Mutating a minibinder against the Haemophilus influenzae arginine repressor

Target, the arginine repressor: MVFSTKGGALAKMLPLYKWGLGGKLGNGEQYFPWIALEDMVNGILFLLDHSKCRGAFNFSAPNPIKQHKFNRTLARILKRPAFTTIPKWLLHFMLGERANLLLESQNVVPEKLLNSGFQFQYSDCKNYLEEILKNK

Starting minibinder: DITIYQHMLGGFPPFTARIDLPREERGWRVRIVVEPDIPDDSEATRRAAAEVRREAEAIVRRAIDAWRAQQ

Predicted starting complex, target first:
């Protein structure tokens, strides 16, 4: 997920958390892969500048965040309650197979990008969210 | 050739964006393929895929513009 206040998944979730309706999906232990917008842009620029960088690269920050930690972080920054919990069985009942996509832990590690020498500006989701959501 | 995979779990259905940057003589060509992780031919899924594609295109354009400015 590319996190930005102007668009993408984060921008779509912010109103829910601002209204106090944020919460856990299942037990909240699943990992969400994320990347800062700046790192996405700079990562592509890095690869364009380095002619020896070839092949397939996964673009994700090196430290994916658990959904429950993401939830708590947003709730704290927005100063809103986030006690809504949607149990795993209810998600499966409502969404069928698509519930697995929300509950599946996607621990994506950008090994090749890191091994190429790219330096992430934002490797910690908590710090990044605090910065981009400050004064919101 | 450079291939970038971006997992777009933030979309309506989850998508994988594949960004191909084949080298050309005078620069880089851009090819972006966005596919839902579960096959779905609904209109809602097609609209979400178009949104993900537009986001990916904007990101790639910013990076290429920065690269060109450095040349």
């Amino acid at each position: 997920m590319v996190f930005s206040t102007k668009g993408g998944a984060l921008a779509k979730m912010l109103p829910l958390y601002k209204w106090g309706l944020g919460g856990k999906l299942g037990n909240g232990e699943q990992y969400f892969p994320w990347i800062a917008l700046e790192d996405m842009v700079n990562g592509i620029l890095f690869l364009l500048d380095h002619s020896k960088c070839r092949g397939a690269f996964n673009f994700s920050a090196p430290n994916p965040i658990k959904q429950h930690k993401f939830n708590r972080t947003l709730a704290r920054i927005l100063k809103r309650p986030a006690f809504t919990t949607i149990p795993k069985w209810l998600l499966h009942f409502m969404l069928g197979e698509r519930a697995n996509l929300l509950l599946e832990s996607q621990n994506v590690v950008p090994e090749k990008l890191l091994n190429s020498g790219f330096q992430f500006q934002y490797s910690d989701c908590k710090n990044y969210l605090e910065e981009i959501l400050k004064n919101k | 050739d450079i291939t970038i995979y971006q997992h777009m779990l933030g979309g309506f259905p989850p998508f994988t964006a594949r960004i191909d940057l084949p080298r050309e003589e005078r620069g880089w060509r851009v090819r972006i393929v966005v596919e839902p992780d579960i096959p779905d031919d609904s209109e809602a899924t097609r609209r979400a895929a178009a949104e993900v594609r537009r986001e990916a295109e904007a990101i790639v354009r910013r990076a290429i513009d920065a690269w060109r400015a450095q040349q």

All structures and binding outcomes described here were predicted computationally, not measured.

1. Thr3Ile/His7Pro ranked about level with the starting design, which remained the parent. Ile3, in the binder's first strand, kept threonine's hydrogen bonds to target Gly55 and Phe57 and its packing against Ala56. Those bonds run between backbones, so they can survive a side-chain swap. Binder Pro7 lost histidine's backbone bond to target Met1 and only grazed the surface.

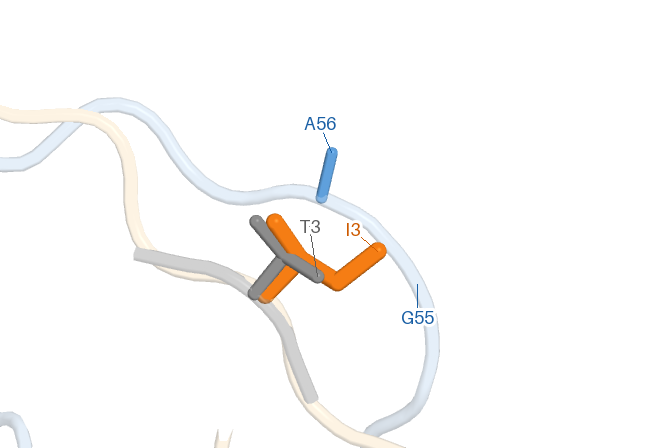
Thr3Ile beside target Gly55 and Ala56, with the old side chain gray, the new one orange and target residues blue. Only one of the repeated predictions is pictured each time, with dashes for its possible hydrogen bonds; a bond that most other predictions lack is treated as absent in the text.

2. His7Pro/Pro13Arg also left the ranking essentially unchanged. Binder Pro7 again gave up the bond to target Met1. Loop position 13, previously without a lasting contact, now put a positive charge near target Arg98, a potentially repulsive pairing that carried no evident net cost.

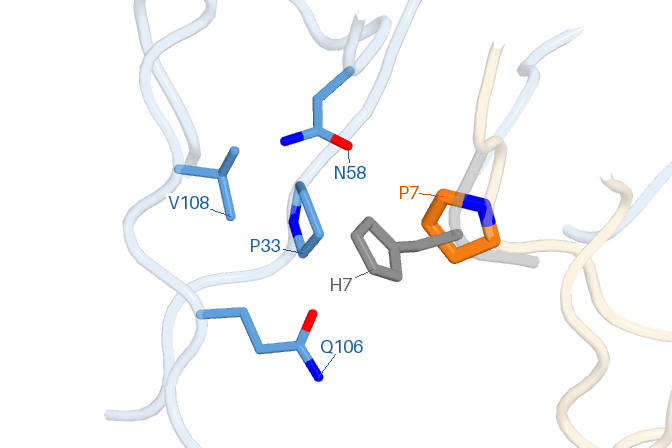
His7Pro with target Pro33, Asn58, Gln106 and Val108.

3. Leu9Tyr/Arg62Ile was neither a better nor a poorer predicted binder. Binder Tyr9 kept leucine's contact with target Met1 and also reached Leu102, while Ile62 in the binder's helix lay against target Val41 as arginine had. The ring's extra reach brought no apparent benefit, and the parent stayed.

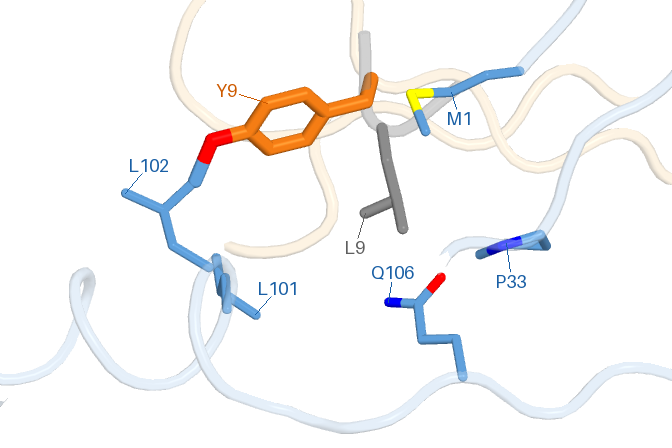
Leu9Tyr among target Met1, Pro33, Leu101, Leu102 and Gln106.

4. Thr3Ile/Pro22Val ranked better and became the parent. Binder Ile3 preserved the contacts with target Gly55, Ala56 and Phe57, and position 22, in the binder's second strand, had no consistent target contact before or after. Binder Trp67 even lost its hydrogen bond to target Asp49, so the contacts do not explain the gain. Valine suits a strand better than proline and may have steadied the fold, but neither mutation was tested alone.

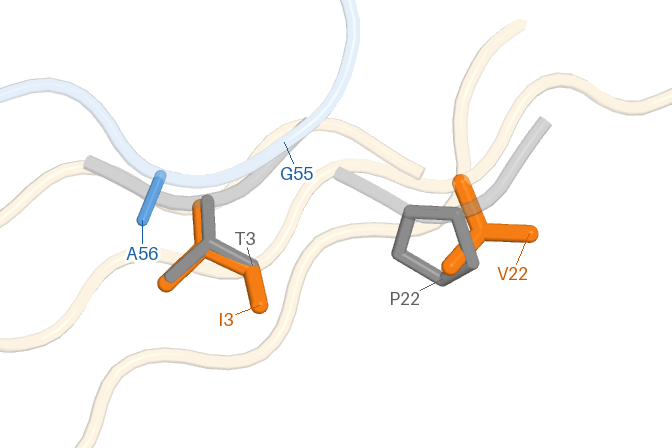
Thr3Ile/Pro22Val, shown with target Gly55 and Ala56.

5. Leu9Met/Pro13Phe roughly tied with the new parent and was not kept. Binder Leu9 had no stable contact in this parent, whereas flexible Met9 reached target Met1, Ala9 and Leu101. Binder Phe13 rested on target Arg98 as proline had, and binder Phe12 lost target Leu95, perhaps offsetting the added packing.

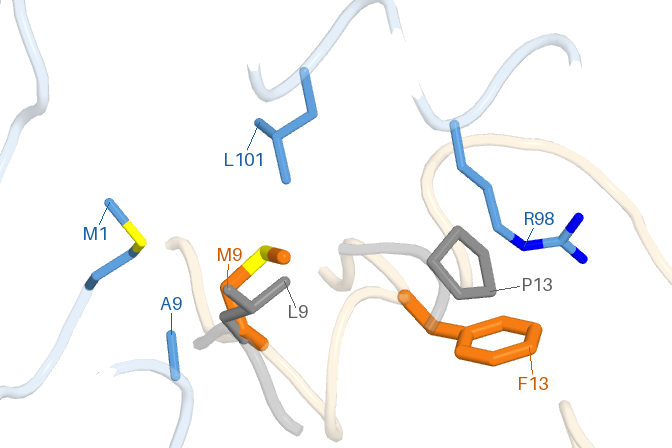
Leu9Met/Pro13Phe with target Met1, Ala9, Arg98 and Leu101.

6. Ile4Phe/Glu55Thr gave a poorer predicted binder. Binder Ile4 had fitted against target Ile44, Leu47 and Phe59; the ring traded Leu47 for Met40 and Phe57, and neighboring binder Ile3 came off target Ala56. In the helix, the shorter Thr55 lost glutamate's hydrogen bond to the backbone of target Gly8. Either a crowded strand or the missing bond could have been responsible.

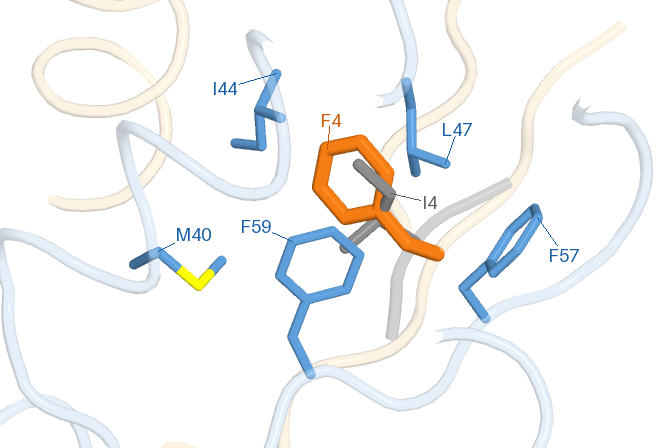
Ile4Phe among target Met40, Ile44, Leu47, Phe57 and Phe59.

7. With Gln6Phe/Asp37Phe, the ranking held steady and the parent stayed. Both rings inherited existing partners: target Val2 and Met40 for binder position 6, and target Leu101 for loop position 37. Binder His7 lost its backbone bond to target Met1. Matching nonpolar partners with nonpolar side chains yielded no net advantage here.

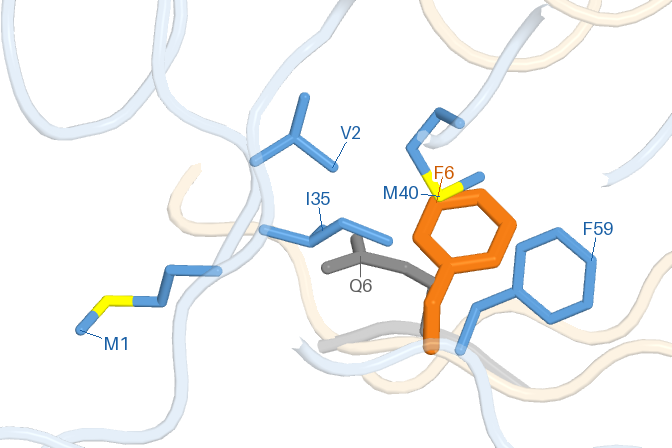
Gln6Phe with target Met1, Val2, Ile35, Met40 and Phe59.

8. Met8Trp/Leu21Lys ranked worse. Binder Trp8 met target Val2, where methionine had made no persistent contact. Leu21, in the second strand, had skimmed target Ile44 and Leu48, and lysine instead hydrogen-bonded to the Leu48 backbone. Binder His7 and Leu9 gained packing, but Ile4, Gln6 and Phe12 lost target Leu47, Met40 and Leu95, respectively. The added bulk or charge may have shifted how the strand sat.

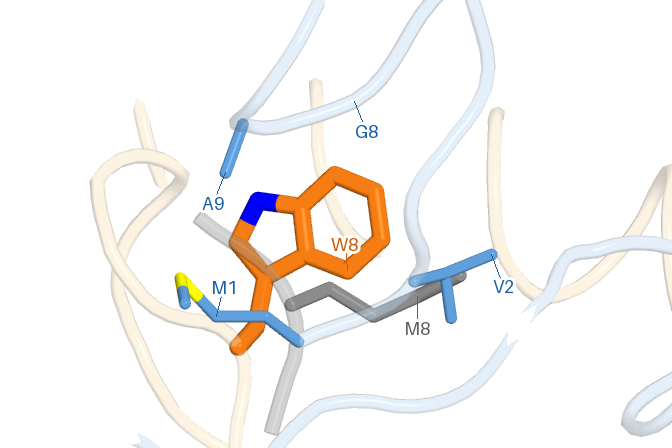
Met8Trp near target Met1, Val2, Gly8 and Ala9.

9. Phe12Tyr/Leu21Val made no appreciable difference to the ranking and was dropped. Binder loop residue 12 exchanged hydrophobic contact with target Leu95 and Leu102 for packing and a hydrogen bond with Arg98, possibly an even trade. Binder Val21, like leucine, only brushed target Leu48.

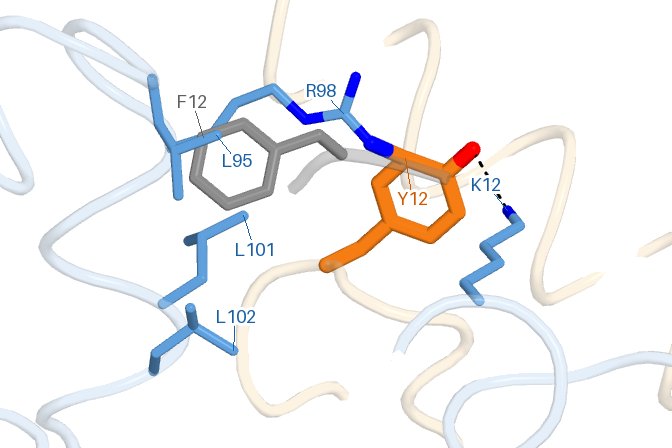
Phe12Tyr with target Lys12, Leu95, Arg98, Leu101 and Leu102.

10. Gln6Phe/Ile38Ala came out on a par with the parent, which was retained. Binder Phe6 again took over glutamine's contacts with target Val2 and Met40. Trimming binder Ile38 removed nearly all its packing against target Glu97, Arg98 and Leu101, suggesting that this loop side chain was dispensable in this background.

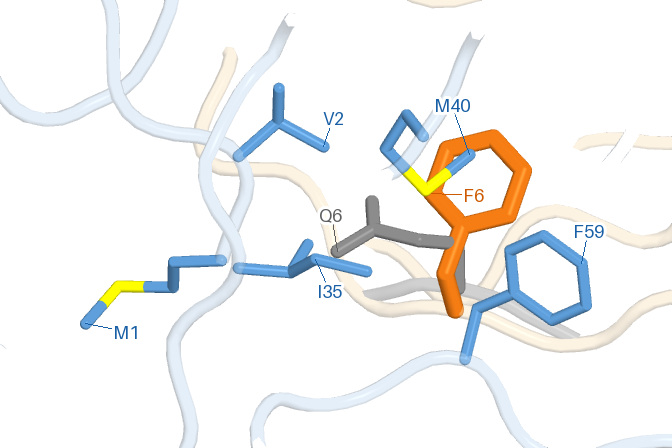
Gln6Phe alongside target Met1, Val2, Ile35, Met40 and Phe59.

11. His7Pro/Asp40Glu was a better predicted binder, and both mutations were carried forward. This time binder Pro7 kept the backbone bond to target Met1 and also settled against Pro33. Glu40 lost aspartate's packing and salt bridge with target Arg98, while binder Asp37 and Ile38 left target Leu101. In return, binder Pro14 gained a backbone hydrogen bond to target Arg98 and packing with Arg98 and Leu102. The loops apparently found a better seat. Since earlier His7Pro variants had been neutral, the gain may have depended on Asp40Glu or the changed parent.

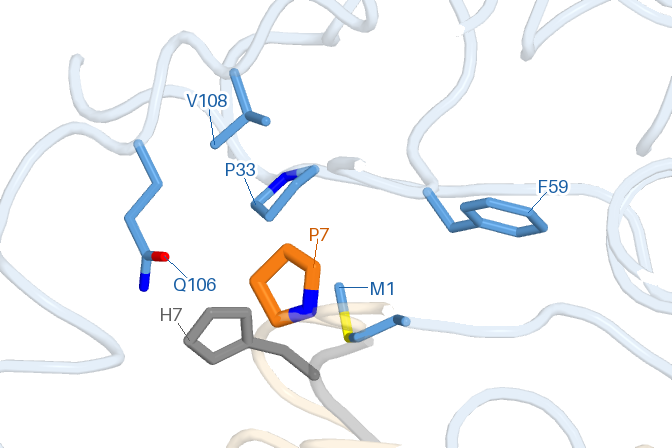
His7Pro with target Met1, Pro33, Phe59, Gln106 and Val108.

12. Ile2Val/Ala66Tyr ranked far worse than this new parent. One carbon shorter, binder Val2 kept target Phe57 but no longer reached Leu47. On the helix, Tyr66 added target Val41 to alanine's contact with Leu45. Despite some gains elsewhere, binder Ile4 lost target Ile44, binder Met8 lost target Phe32, and binder Pro14 lost its hydrogen bond. An underfilled strand contact, a helix wedged outward by tyrosine, or both could account for this.

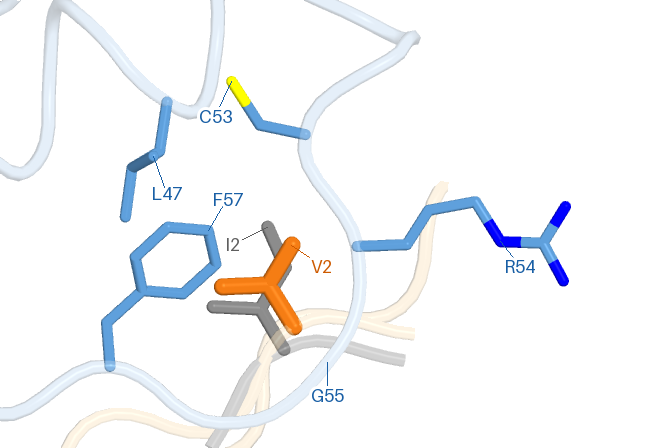
Ile2Val with target Leu47, Cys53, Arg54, Gly55 and Phe57.

13. Arg46Glu/Ile59Val produced a much poorer predicted binder. Helix position 46 had no regular target partner with either charge. Binder Ile59 had spanned target Val2, Leu37, Met40 and Val41, but valine reached only Met40 and Val41. Binder Pro14 and Phe15 also let go of target Arg98. Incomplete filling of the hydrophobic patch is a plausible cause, though the charge reversal could have acted indirectly.

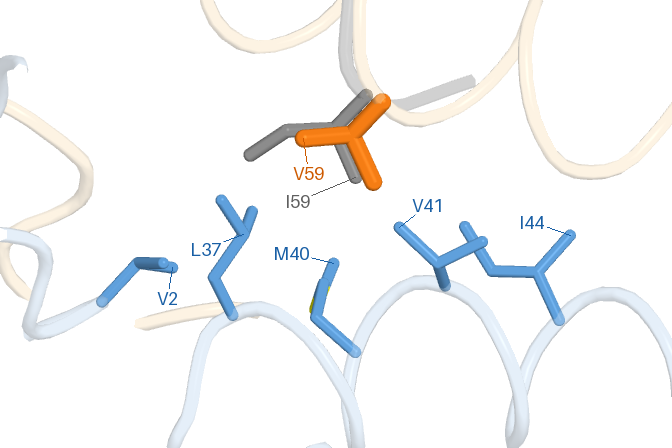
Ile59Val among target Val2, Leu37, Met40, Val41 and Ile44.

14. For Met8Phe/Ile64Glu, the ranking was far worse. In this parent, binder Met8 nestled among target Met1, Phe32, Pro33 and Leu102, whereas phenylalanine made only glancing contact with Met1. Binder Pro14 again lost its hydrogen bond. A rigid ring probably could not follow methionine's path. Helix position 64 stayed at the fringe of target Leu48, although a charge there might have disturbed the binder's own packing.

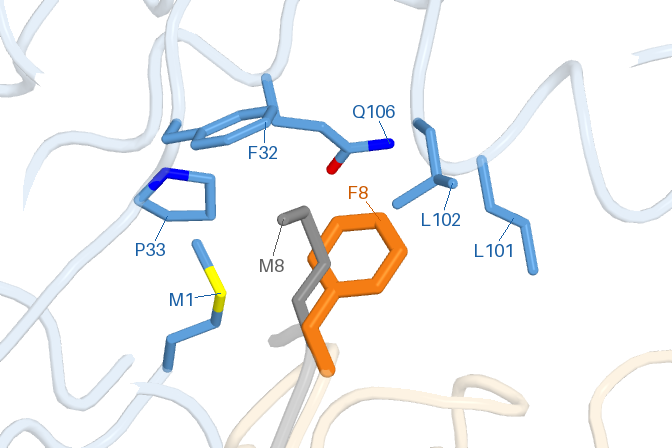
Met8Phe with target Met1, Phe32, Pro33, Leu101, Leu102 and Gln106.

15. Glu51Lys/Glu55Gln ranked worse. Binder Glu51 had formed a salt bridge from the helix to target Lys12, which a like-charged lysine could not replace. Gln55 remained marginal near target Gly8. The loops rearranged too, with binder Glu40 gaining a salt bridge to target Arg98 as binder Pro14 lost its hold there. The broken charge pair at position 51 seems the most direct explanation, but it was not isolated.

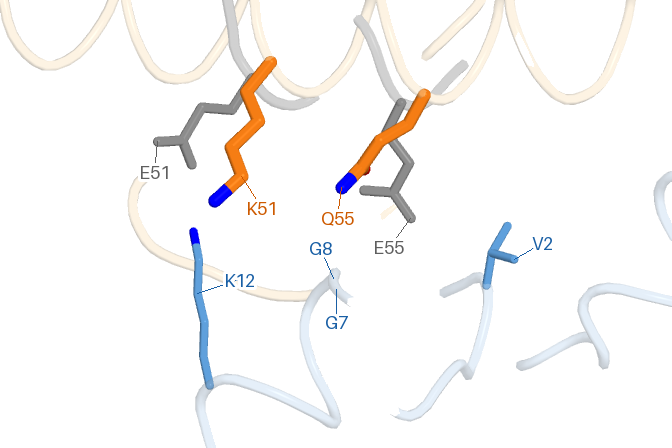
Glu51Lys/Glu55Gln with target Val2, Gly7, Gly8 and Lys12.

16. Ile59Trp/Ala66Tyr was a poorer predicted binder. Binder Trp59 kept target Val2, Leu37 and Met40 but lost Val41, which binder Tyr66 now touched along with target Leu45. Binder Leu9 left target Val2, and binder Ile4 lost target Ile44, as in the other Ala66Tyr variant. Extra bulk on this helix face may have interfered with the strand's packing.

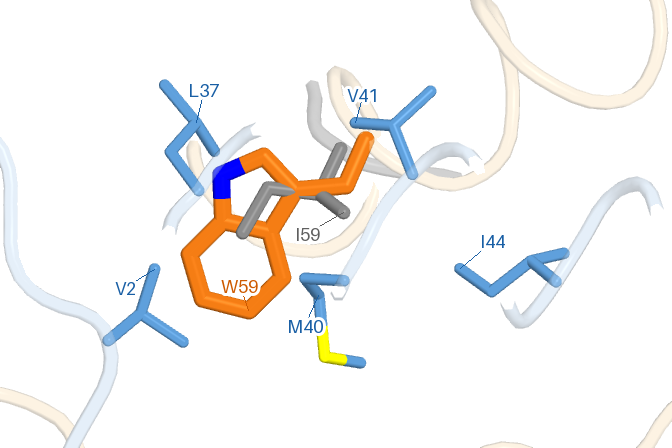
Ile59Trp among target Val2, Leu37, Met40, Val41 and Ile44.

17. Pro14Tyr/Ile38Arg ranked worse than the parent. Binder Tyr14 retained target Leu101 but lost proline's packing with Arg98 and Leu102 and its backbone bond to Arg98. Binder Arg38 gave up isoleucine's contacts with target Glu97 and Arg98, and binder Phe15 and Pro36 also detached from that arginine. Losing proline's rigidity, or adding a positive charge nearby, may have loosened the loops around it.

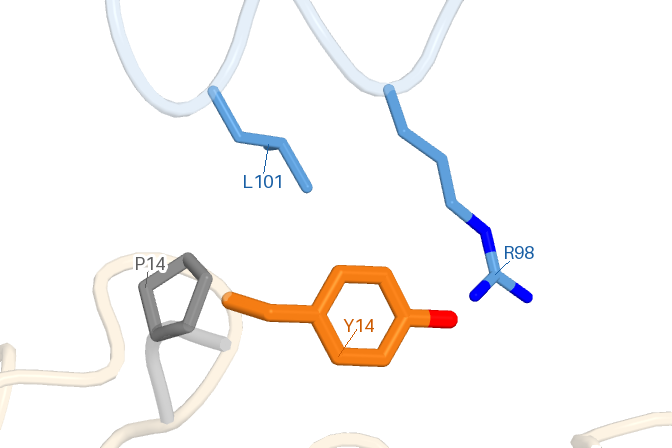
Pro14Tyr with target Arg98 and Leu101, the old binder overlaid on the new pose.

The best design overall was variant 11, carrying Thr3Ile/His7Pro/Pro22Val/Asp40Glu. It ranked far better than the start, and its interface was predicted with confidence.

Final sequence: DIIIYQPMLGGFPPFTARIDLVREERGWRVRIVVEPDIPEDSEATRRAAAEVRREAEAIVRRAIDAWRAQQ

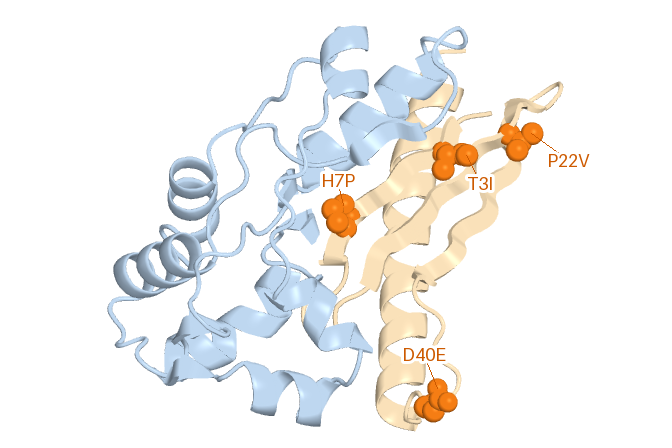
The final complex, with the target pale blue, the binder pale orange and side chains that differ from the start as orange spheres.

The predictions favored a binder whose first strand paired its backbone with target Gly55, Phe57 and Phe59 through positions 1, 3 and 5, and with target Met1 through position 7. Around that pairing, they favored medium-sized hydrophobic side chains: binder Ile2 and Ile4 against target Leu47 and its neighbors, flexible Met8 by target Phe32 and Pro33, and Ile59 across target Val2, Leu37, Met40 and Val41. The preferred helix also kept a small Ala66 against target Leu45 and an acidic Glu51 opposite target Lys12.

Target Arg98 was the focus of the binder's loops, held by backbone bonds from Pro14 and Pro36, packing from Phe15 and Ile38, and a salt bridge from Asp41. The Pro14 bond disappeared in most variants that fell below the final design. Binder Ile3 with Val22, and Pro7 with Glu40, were favored as pairs, even though Val22 and Glu40 made no lasting target contact.

Because mutations came in pairs, the cautions are inferences. The predictions argued against shortening binder Ile2 or Ile59, putting aromatic rings at positions 4, 8, 14, 59 or 66, and reversing the charge at 51. Rings were tolerated at binder positions 6, 9, 12, 13 and 37 but brought no gain, so the predictions favored a close fit over added hydrophobic bulk.